# Building a Minibinder for a Rhizobiaceae Response Regulator

The target is a response regulator from Rhizobiaceae, possibly one domain of a longer protein.

Target sequence: MNLPPEGGGPLSNLSALILEDAFLIAYEAEQALLELGANSVVIFQDLVEAVEAINRSDRFDLAVLDLSLSDGNSIEFAKTIKARGIPFVFTSGYAKPEEVATEFPDVPYLEKPYHFDRLKQVIQDLLKNR

Starting binder, 65 residues: MKKEFIPYEEQKKLSKEEREELAEKIADMGLKEYEENPDISYGGYTFEEFLELLDRVIKRILNAD

Structure prediction before any mutation:
């Protein structure tokens, strides 16, 4: 019953990108962003589709990036997201690799399993510090 | 169909019977993902944690009003 107020949530008027190949995890992440008031949420299950969307100039204001996907890792995509000034968080079933710690020291890293309340808190903190 | 999610806004438009059909499809797909590629798709989750996630998603679909 306590869904976020329409038009009043912290993600109001923002479009979000989720890169996650696990079907159920992607639905949980979508729910978290919608509860924060996201205007739209787009889910990509593979890197190729996400890259095509960014190259198509689809507008995204926030990203949730699974680090490890069946078709590779998202590190190069994350560099593109960072270069465009889009805030994002990593999610992963593994401890943070040294490469990620070195190249993305200020990016939140959320280890799986995570509860969607934790994702919501991480996103709120991320956007508060803009 | 296999690659596309049905967003919450579209789920709200489904009849009760359609939501039940969607829930069954999602459960079957999720179980198949876990059985075939648990480390890739659900790395970090025990089977019990996976089942809890599945239950939460299914309940949300069935009660999307």
């Amino acid at each position: 019953m306590n869904l976020p107020p329409e038009g009043g949530g912290p993600l109001s008027n923002l479009s979000a990108l989720i890169l996650e190949d696990a079907f159920l995890i992607a639905y949980e992440a979508e729910q978290a962003l919608l509860e924060l008031g996201a205007n739209s949420v787009v889910i990509f299950q593979d890197l190729v589709e996400a890259v095509e969307a960014i190259n198509r100039s689809d507008r995204f204001d926030l990203a949730v990036l699974d680090l490890s996907l069946s078709d590779g890792n998202s590190i190069e995509f994350a560099k593109t997201i960072k270069a465009r000034g889009i805030p994002f968080v990593f999610t992963s079933g593994y401890a943070k690799p040294e490469e990620v710690a070195t190249e993305f020291p200020d990016v939140p890293y959320l280890e799986k399993p995570y509860h969607f309340d934790r994702l919501k808190q991480v996103i709120q903190d991320l956007l508060k510090n803009r | 169909m296999k690659k596309e999610f049905i967003p919450y806004e579209e789920q709200k438009k489904l009849s009760k019977e359609e939501r039940e059909e969607l829930a069954e499809k999602i459960a079957d797909m999720g179980l198949k993902e876990y059985e075939e590629n648990p480390d890739i798709s659900y790395g970090g989750y025990t089977f019990e944690e996976f089942l809890e996630l599945l239950d939460r998603v299914i309940k949300r679909i069935l009660n999307a009003d």

The structures and binding effects described here are all computed, best read as a prediction model's reasonable guesses, and none has been measured.

## 1. Gly43 and Tyr45

The first design had two replacements in the binder's loops: alanine in place of Gly43 and phenylalanine in place of Tyr45. Gly43 made only slight contact with the target's Gly93 and Lys112, while Tyr45 lay against the target's Ile25, Lys112 and Pro113.

Against the target, the pair was predicted to make for an essentially unchanged binder, so the starting design remained the running best. Ala43 now rested on the target's Gly93 and Tyr94, and Phe45 kept all three of Tyr45's neighbors. The aromatic ring probably matters more here than the hydroxyl, which phenylalanine lacks.

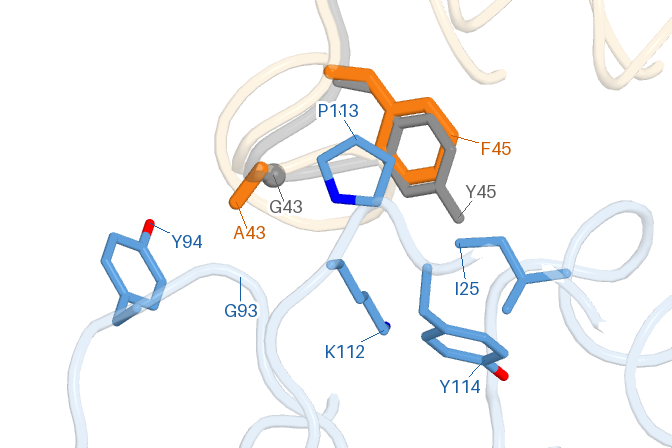
The binder's Phe45 (orange) over the original Tyr45 (gray), with Ala43 in place of Gly43 and the target's Ile25, Gly93, Tyr94, Lys112, Pro113 and Tyr114 in blue. Throughout, dashed lines are the polar contacts of just the one model drawn; only those that persist from model to model count as bonds in the text.

## 2. Pro7 and Leu53

Next came asparagine in place of Pro7, in the loop before the binder's first helix, and phenylalanine in place of Leu53, in its third helix. Pro7 only grazed the target's Glu30. Leu53 was well buried against the target's Leu24, Ile25 and Glu28.

With both replacements in place, predicted binding stayed about level, and neither was carried forward. Phe53 held Leu53's contacts and added the target's Phe116, and Asn7 touched the target's Leu34. Meanwhile the binder's Arg56 lost its salt bridge with the target's Glu28. The extra greasy contact and the lost charge pair may roughly have cancelled.

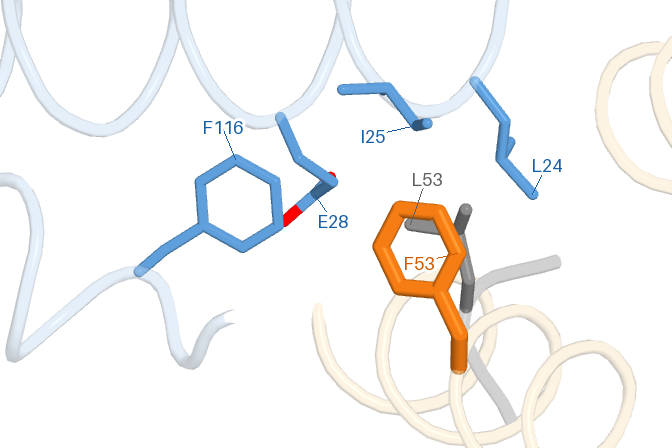
Phenylalanine in place of the binder's Leu53, beside the target's Leu24, Ile25, Glu28 and Phe116.

## 3. Pro7 and Asp39

This design put valine in place of Pro7 and glutamate in place of Asp39, a loop residue. Both originals sat at the margin of the interface, Pro7 near the target's Glu30 and Asp39 near the target's Tyr94.

For the binder carrying both, the predicted association with the target was on par with the running best, which stayed as it was. Neither new side chain held a lasting contact. In helix 3, the binder's Arg60 gained a salt bridge with the target's Glu35, while Leu53 and Val57 each gave up one contact. Since the original residues did little, replacing them probably had little to disturb.

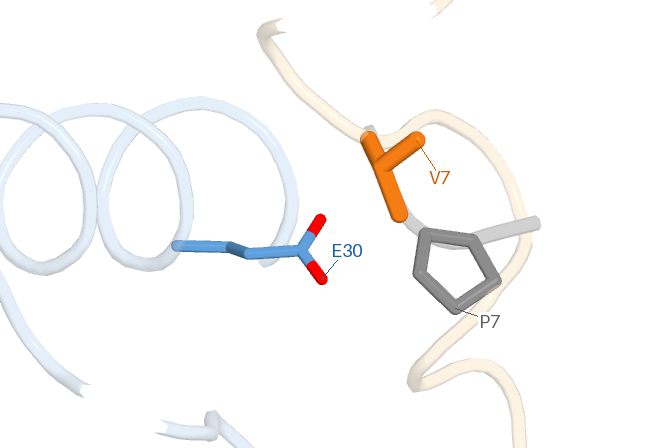
Valine in place of the binder's Pro7, near the target's Glu30.

## 4. Ile26 and Glu33

Both replacements here fell in the binder's second helix: glutamate in place of Ile26 and methionine in place of Glu33. Ile26 lay against the target's Phe23 and Tyr27. Glu33 also touched Phe23, and its side chain hydrogen-bonded to that residue's backbone.

Following these replacements, the target was predicted to be bound about as well as by the running best, and the original pair stayed. Yet the binder settled differently. Glu26 touched the target's Phe23 and Leu24, Met33 touched nothing consistently, and the binder's Phe5 left the target's Phe23, Ala26 and Tyr27 for Asp21. The contacts don't explain why so much rearrangement cost so little.

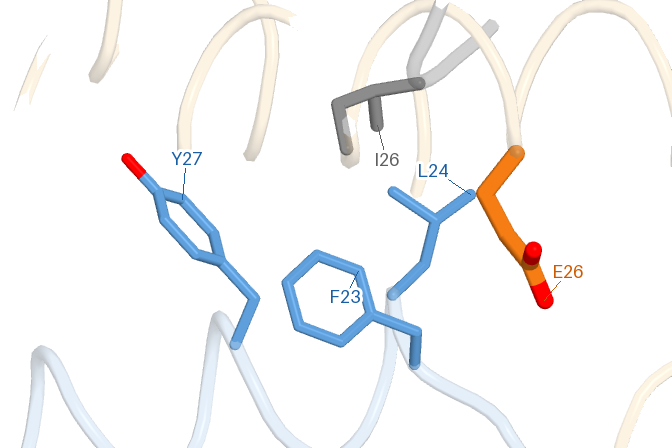
Glutamate in place of the binder's Ile26, with the target's Phe23, Leu24 and Tyr27.

## 5. Lys3

A single replacement followed: arginine in place of Lys3, near the start of the binder. Lys3 formed a salt bridge with the target's Glu49.

With this replacement made, the binder was predicted to bind the target about equally well, and Lys3 was retained. Arg3 gave up the salt bridge and lay against the target's Phe23 and Gln45 instead. Arginine keeps the positive charge but has a larger, flatter end group, so the new packing may have made up for the lost pairing.

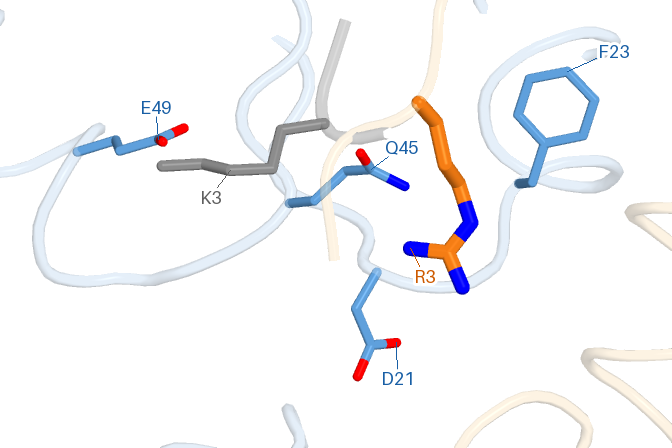
Arginine in place of the binder's Lys3, with the target's Asp21, Phe23, Gln45 and Glu49.

## 6. Asp39 and Arg60

Asparagine took the place of Asp39, and methionine that of Arg60, in helix 3. Asp39 was only lightly in touch with the target's Tyr94. Arg60 paired with the target's Glu28 and lay along Gln31.

Against the target, this was predicted to be a binder much like the running best, which did not change. Asn39 stayed at the edge of Tyr94. Met60 kept the contact with Gln31 and added the target's Phe116, but being uncharged it could not pair with Glu28. Its greasy contact with Phe116 may have offset that loss.

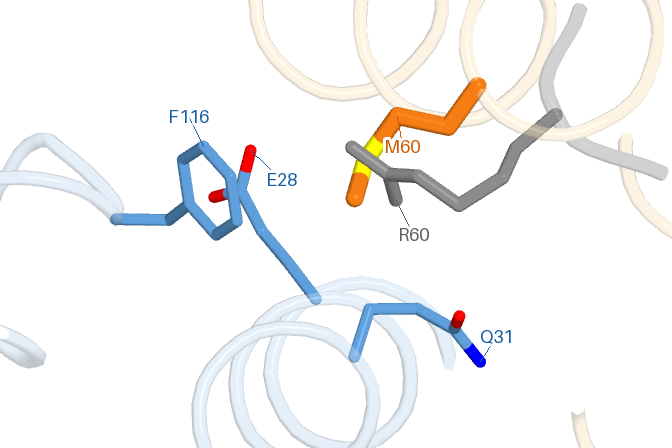
Methionine in place of the binder's Arg60, with the target's Glu28, Gln31 and Phe116.

## 7. Leu54

Here alanine stood in place of Leu54, a helix 3 residue whose side chain rested on the target's Leu24.

With the replacement in place, predicted binding again held about level, and Leu54 stayed in the running best. Ala54 was too short to keep a steady contact, and the binder shifted. Its Lys3 now paired with the target's Asp21 and touched Ala22, while its Phe5 came away from the target's Phe23, Ala26 and Tyr27. The new charge pair may have helped to balance the lost packing.

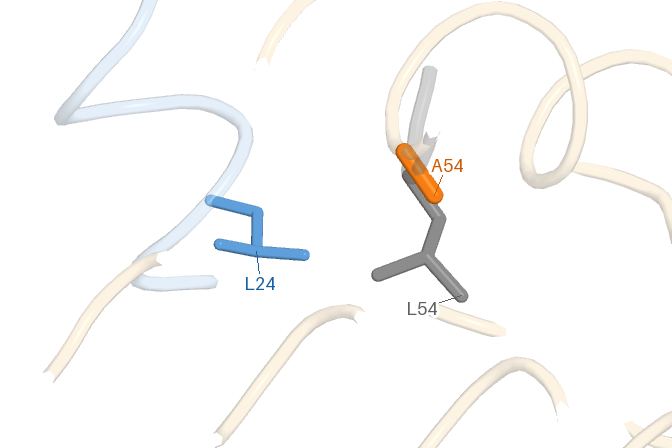
Alanine in place of the binder's Leu54, near the target's Leu24.

## 8. Ile6

Valine was placed at Ile6, in the loop leading to helix 1. Ile6 met the target through its backbone, which hydrogen-bonded to the target's Tyr27.

For the binder carrying valine, the association with the target was predicted to be favored over the running best, so Val6 was carried forward. The backbone bond to Tyr27 remained, and the binder's Tyr8 gained a backbone hydrogen bond to the target's Glu30. Valine is one carbon smaller than isoleucine and may let this stretch sit slightly better, though the contacts alone hardly account for the gain.

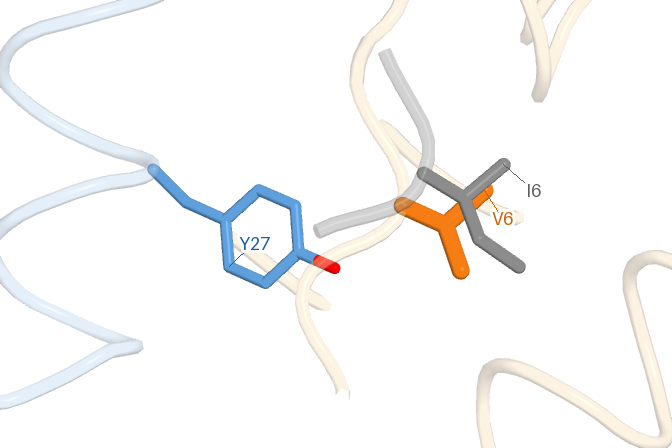
Valine in place of the binder's Ile6, with the target's Tyr27.

## 9. Gly30 and Arg56

With Val6 now in the background, the next design combined arginine in place of Gly30, in helix 2, with tyrosine in place of Arg56, in helix 3. Gly30 came just within reach of the target's Leu24. Arg56 formed a salt bridge with the target's Glu28 and lay against His115.

Following these two replacements, the target was predicted to be bound far worse than by the running best, and both were dropped. The modelled complex was too uncertain for its contacts to be read. Tyrosine cannot supply the positive charge that faced Glu28, which may have contributed, but the arginine at position 30 could equally be at fault.

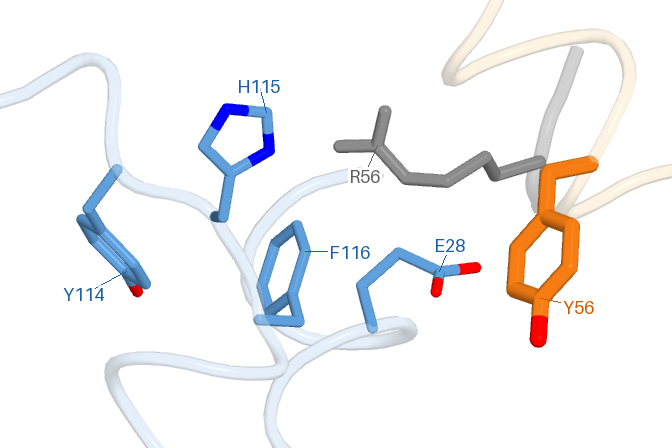
Tyrosine in place of the binder's Arg56, with the target's Glu28, Tyr114, His115 and Phe116.

## 10. Phe5

Methionine replaced Phe5, a loop residue set among the target's Phe23, Ala26, Tyr27, Glu30 and Ile43.

With this single replacement, the binder was predicted to bind the target worse, so Phe5 stayed. Met5 still touched Phe23, Tyr27 and Ile43 but lost Ala26 and Glu30. The backbone hydrogen bonds from the binder's Val6 and Tyr8 went too. Methionine is greasy but has no aromatic ring, and it probably filled this pocket less completely.

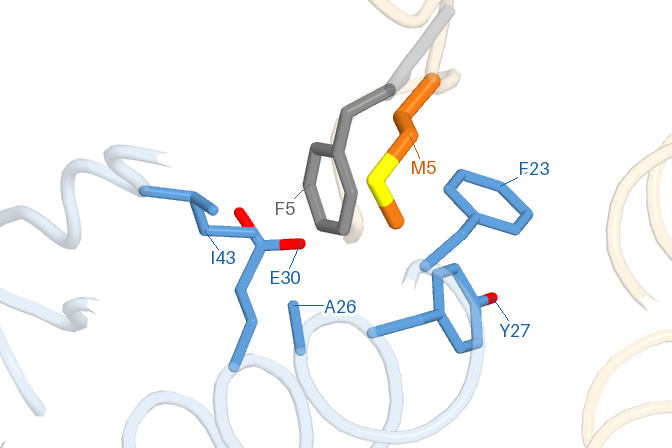
Methionine in place of the binder's Phe5, with the target's Phe23, Ala26, Tyr27, Glu30 and Ile43.

## 11. Glu33

Position 33 came up again, this time alone, with tyrosine in place of Glu33. In the running best, Glu33 lay against the target's Phe23.

Against the target, the replacement was predicted to make for a far worse binder, and Glu33 was kept. Tyr33 found no lasting contact. The binder's Tyr42 now hydrogen-bonded through its side chain to Phe23's backbone, but Arg56 lost its contact with the target's His115. Tyrosine is bulkier than glutamate and carries no negative charge, so it probably suited this spot poorly.

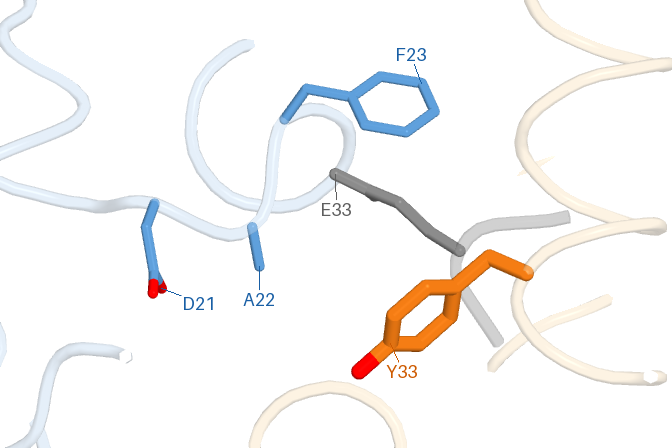
Tyrosine in place of the binder's Glu33, with the target's Asp21, Ala22 and Phe23.

## 12. Tyr8 and Gly43

This design had glutamate in place of Tyr8, at the start of helix 1, and isoleucine in place of Gly43. Tyr8 rested on the target's Leu34, and its backbone hydrogen-bonded to the target's Glu30. Gly43 brushed the target's Gly93 and Lys112.

With both in place, binding was predicted to fall, and neither was kept. Ile43 did gain contact with the target's Gly93 and Tyr94, but Glu8 held nothing, and the binder's Phe5 and Val6 lost their contacts with Tyr27. A negative charge near the target's Glu30 is probably unwelcome, though the two replacements were not tested apart.

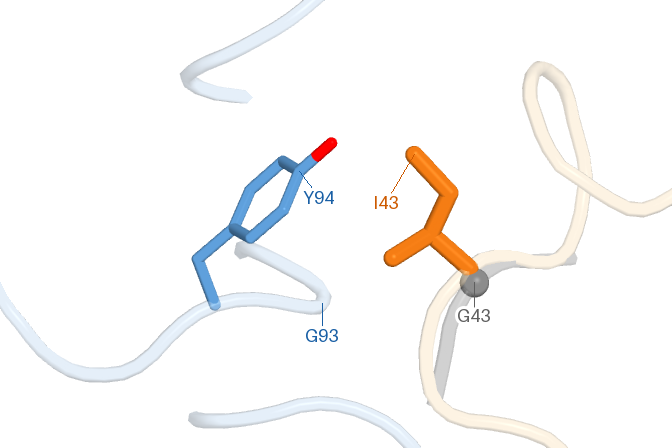
Isoleucine in place of the binder's Gly43, with the target's Gly93 and Tyr94.

## 13. Gln11 and Ser41

Arginine replaced Gln11, in helix 1, and leucine replaced Ser41, in the loop after helix 2. Both originals were peripheral, Gln11 beside the target's Tyr27 and Ser41 beside Ala22 and Ile25.

For the binder carrying both, the predicted association with the target was favored over the running best, so Arg11 and Leu41 joined Val6. Arg11 lay against Tyr27 and formed a salt bridge with the target's Glu30, while Leu41 covered the target's Asp21 and Ala22. An added charge pair and added greasy surface could each have helped, but their shares cannot be separated.

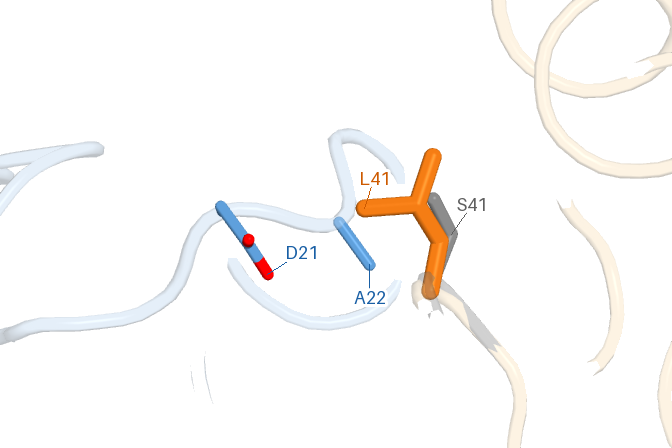
Leucine in place of the binder's Ser41, with the target's Asp21 and Ala22.

## 14. Arg11 and Gly43

Lysine then took the place of the new Arg11, alongside tyrosine in place of Gly43. Arg11 was engaged with the target's Tyr27 and Glu30, and Gly43 skimmed Gly93, Tyr94 and Lys112.

Following this pair, the target was predicted to be bound far worse than by the running best, which kept Arg11 and Gly43. Lys11 stayed on Tyr27, with a hydrogen bond, but lost the salt bridge to Glu30. Tyr43 reached the target's Gly93 and Tyr94, yet the binder's Asp39 lost its backbone hydrogen bond to Tyr94. A large side chain may crowd this loop, but lysine could share the blame.

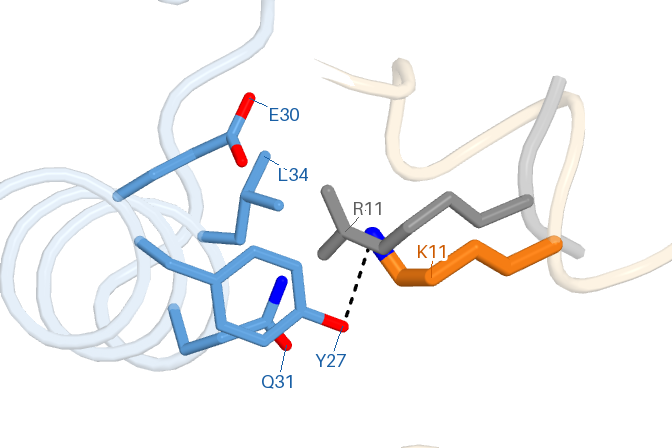
Lysine in place of the binder's Arg11, with the target's Tyr27, Glu30, Gln31 and Leu34.

## 15. Arg11 and Glu33

Tryptophan was tried in place of Arg11, together with methionine in place of Glu33. Arg11 still bridged to the target's Glu30 and lay on Tyr27. Glu33 touched Ala22 and Phe23, its side chain hydrogen-bonded to Phe23's backbone.

With these replacements made, the binder was predicted to bind the target much worse, and both were rejected. Trp11 kept only Tyr27, and Met33 had no steady partner. The binder's Phe5 also lost the target's Ala26 and Glu30. Neither newcomer can carry the charge of the residue it replaced, a likely weakness, though the damage cannot be divided between them.

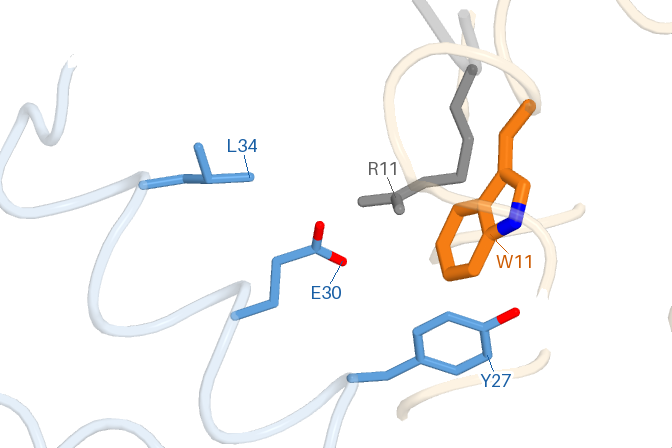
Tryptophan in place of the binder's Arg11, with the target's Tyr27, Glu30 and Leu34.

## 16. Glu33 and Leu41

This design paired phenylalanine in place of Glu33 with histidine in place of Leu41. Glu33 had the same contacts with Ala22 and Phe23 as before, and Leu41 covered the target's Asp21 and Ala22.

Against the target, the pair was predicted to make for a far worse binder, so Glu33 and Leu41 remained. Neither Phe33 nor His41 held a steady contact, and the binder's Ile40 lost its place on the target's Ser70. Phenylalanine cannot replace glutamate's polar bond, and histidine is less greasy than leucine. Either could have contributed.

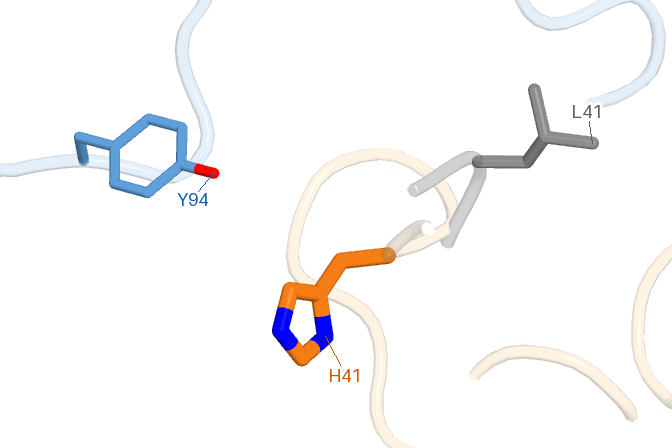
Histidine in place of the binder's Leu41, near the target's Tyr94, with the old binder laid onto the new pose.

## The best design

The overall best was the design from the thirteenth trial, carrying Val6, Arg11 and Leu41. It was predicted to bind far better than the starting design.

Final binder: MKKEFVPYEERKKLSKEEREELAEKIADMGLKEYEENPDILYGGYTFEEFLELLDRVIKRILNAD

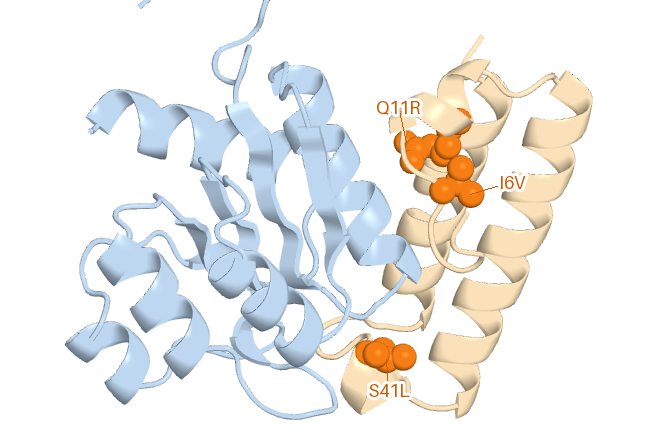
The whole final complex, with the target in pale blue, the binder in pale orange and the side chains that differ from the start as orange spheres.

## What this target wants from a binder

The predictions favor a greasy core ringed by well-placed charges. At the core, the binder's Phe5 sits among the target's Ala26, Tyr27, Glu30 and Ile43, and an aromatic ring looks better there than methionine. Position 6 favors valine over isoleucine, for reasons the contacts leave unclear. Tyr42, Phe50, Leu53 and Val57 gather around the target's Leu24, though only Leu53 among them was varied, and phenylalanine was tolerated there alongside another edit. Leu54 also touches Leu24, yet alanine cost little.

Around the core, the target's Glu28 and Glu30 invite positive charge. Arginine at position 11 suits Glu30, and both lysine and tryptophan fared far worse there, each with a second edit. Arg56 and Arg60 face Glu28. Methionine was tolerated at 60, while tyrosine at 56 was part of a design that failed badly in prediction.

Glu33 deserves protection. Tyrosine alone was predicted to be very harmful, and methionine and phenylalanine were in designs that did as badly, although methionine passed in the starting background beside another edit. Leucine at 41 appears useful over Ala22, with its share unproven.

Finally, avoid bulk at position 43, where alanine was tolerated but the designs with isoleucine and tyrosine lost ground, and be wary of negative charge at position 8, near Glu30. Positions 3, 7 and 39 seem forgiving, so they offer less to gain.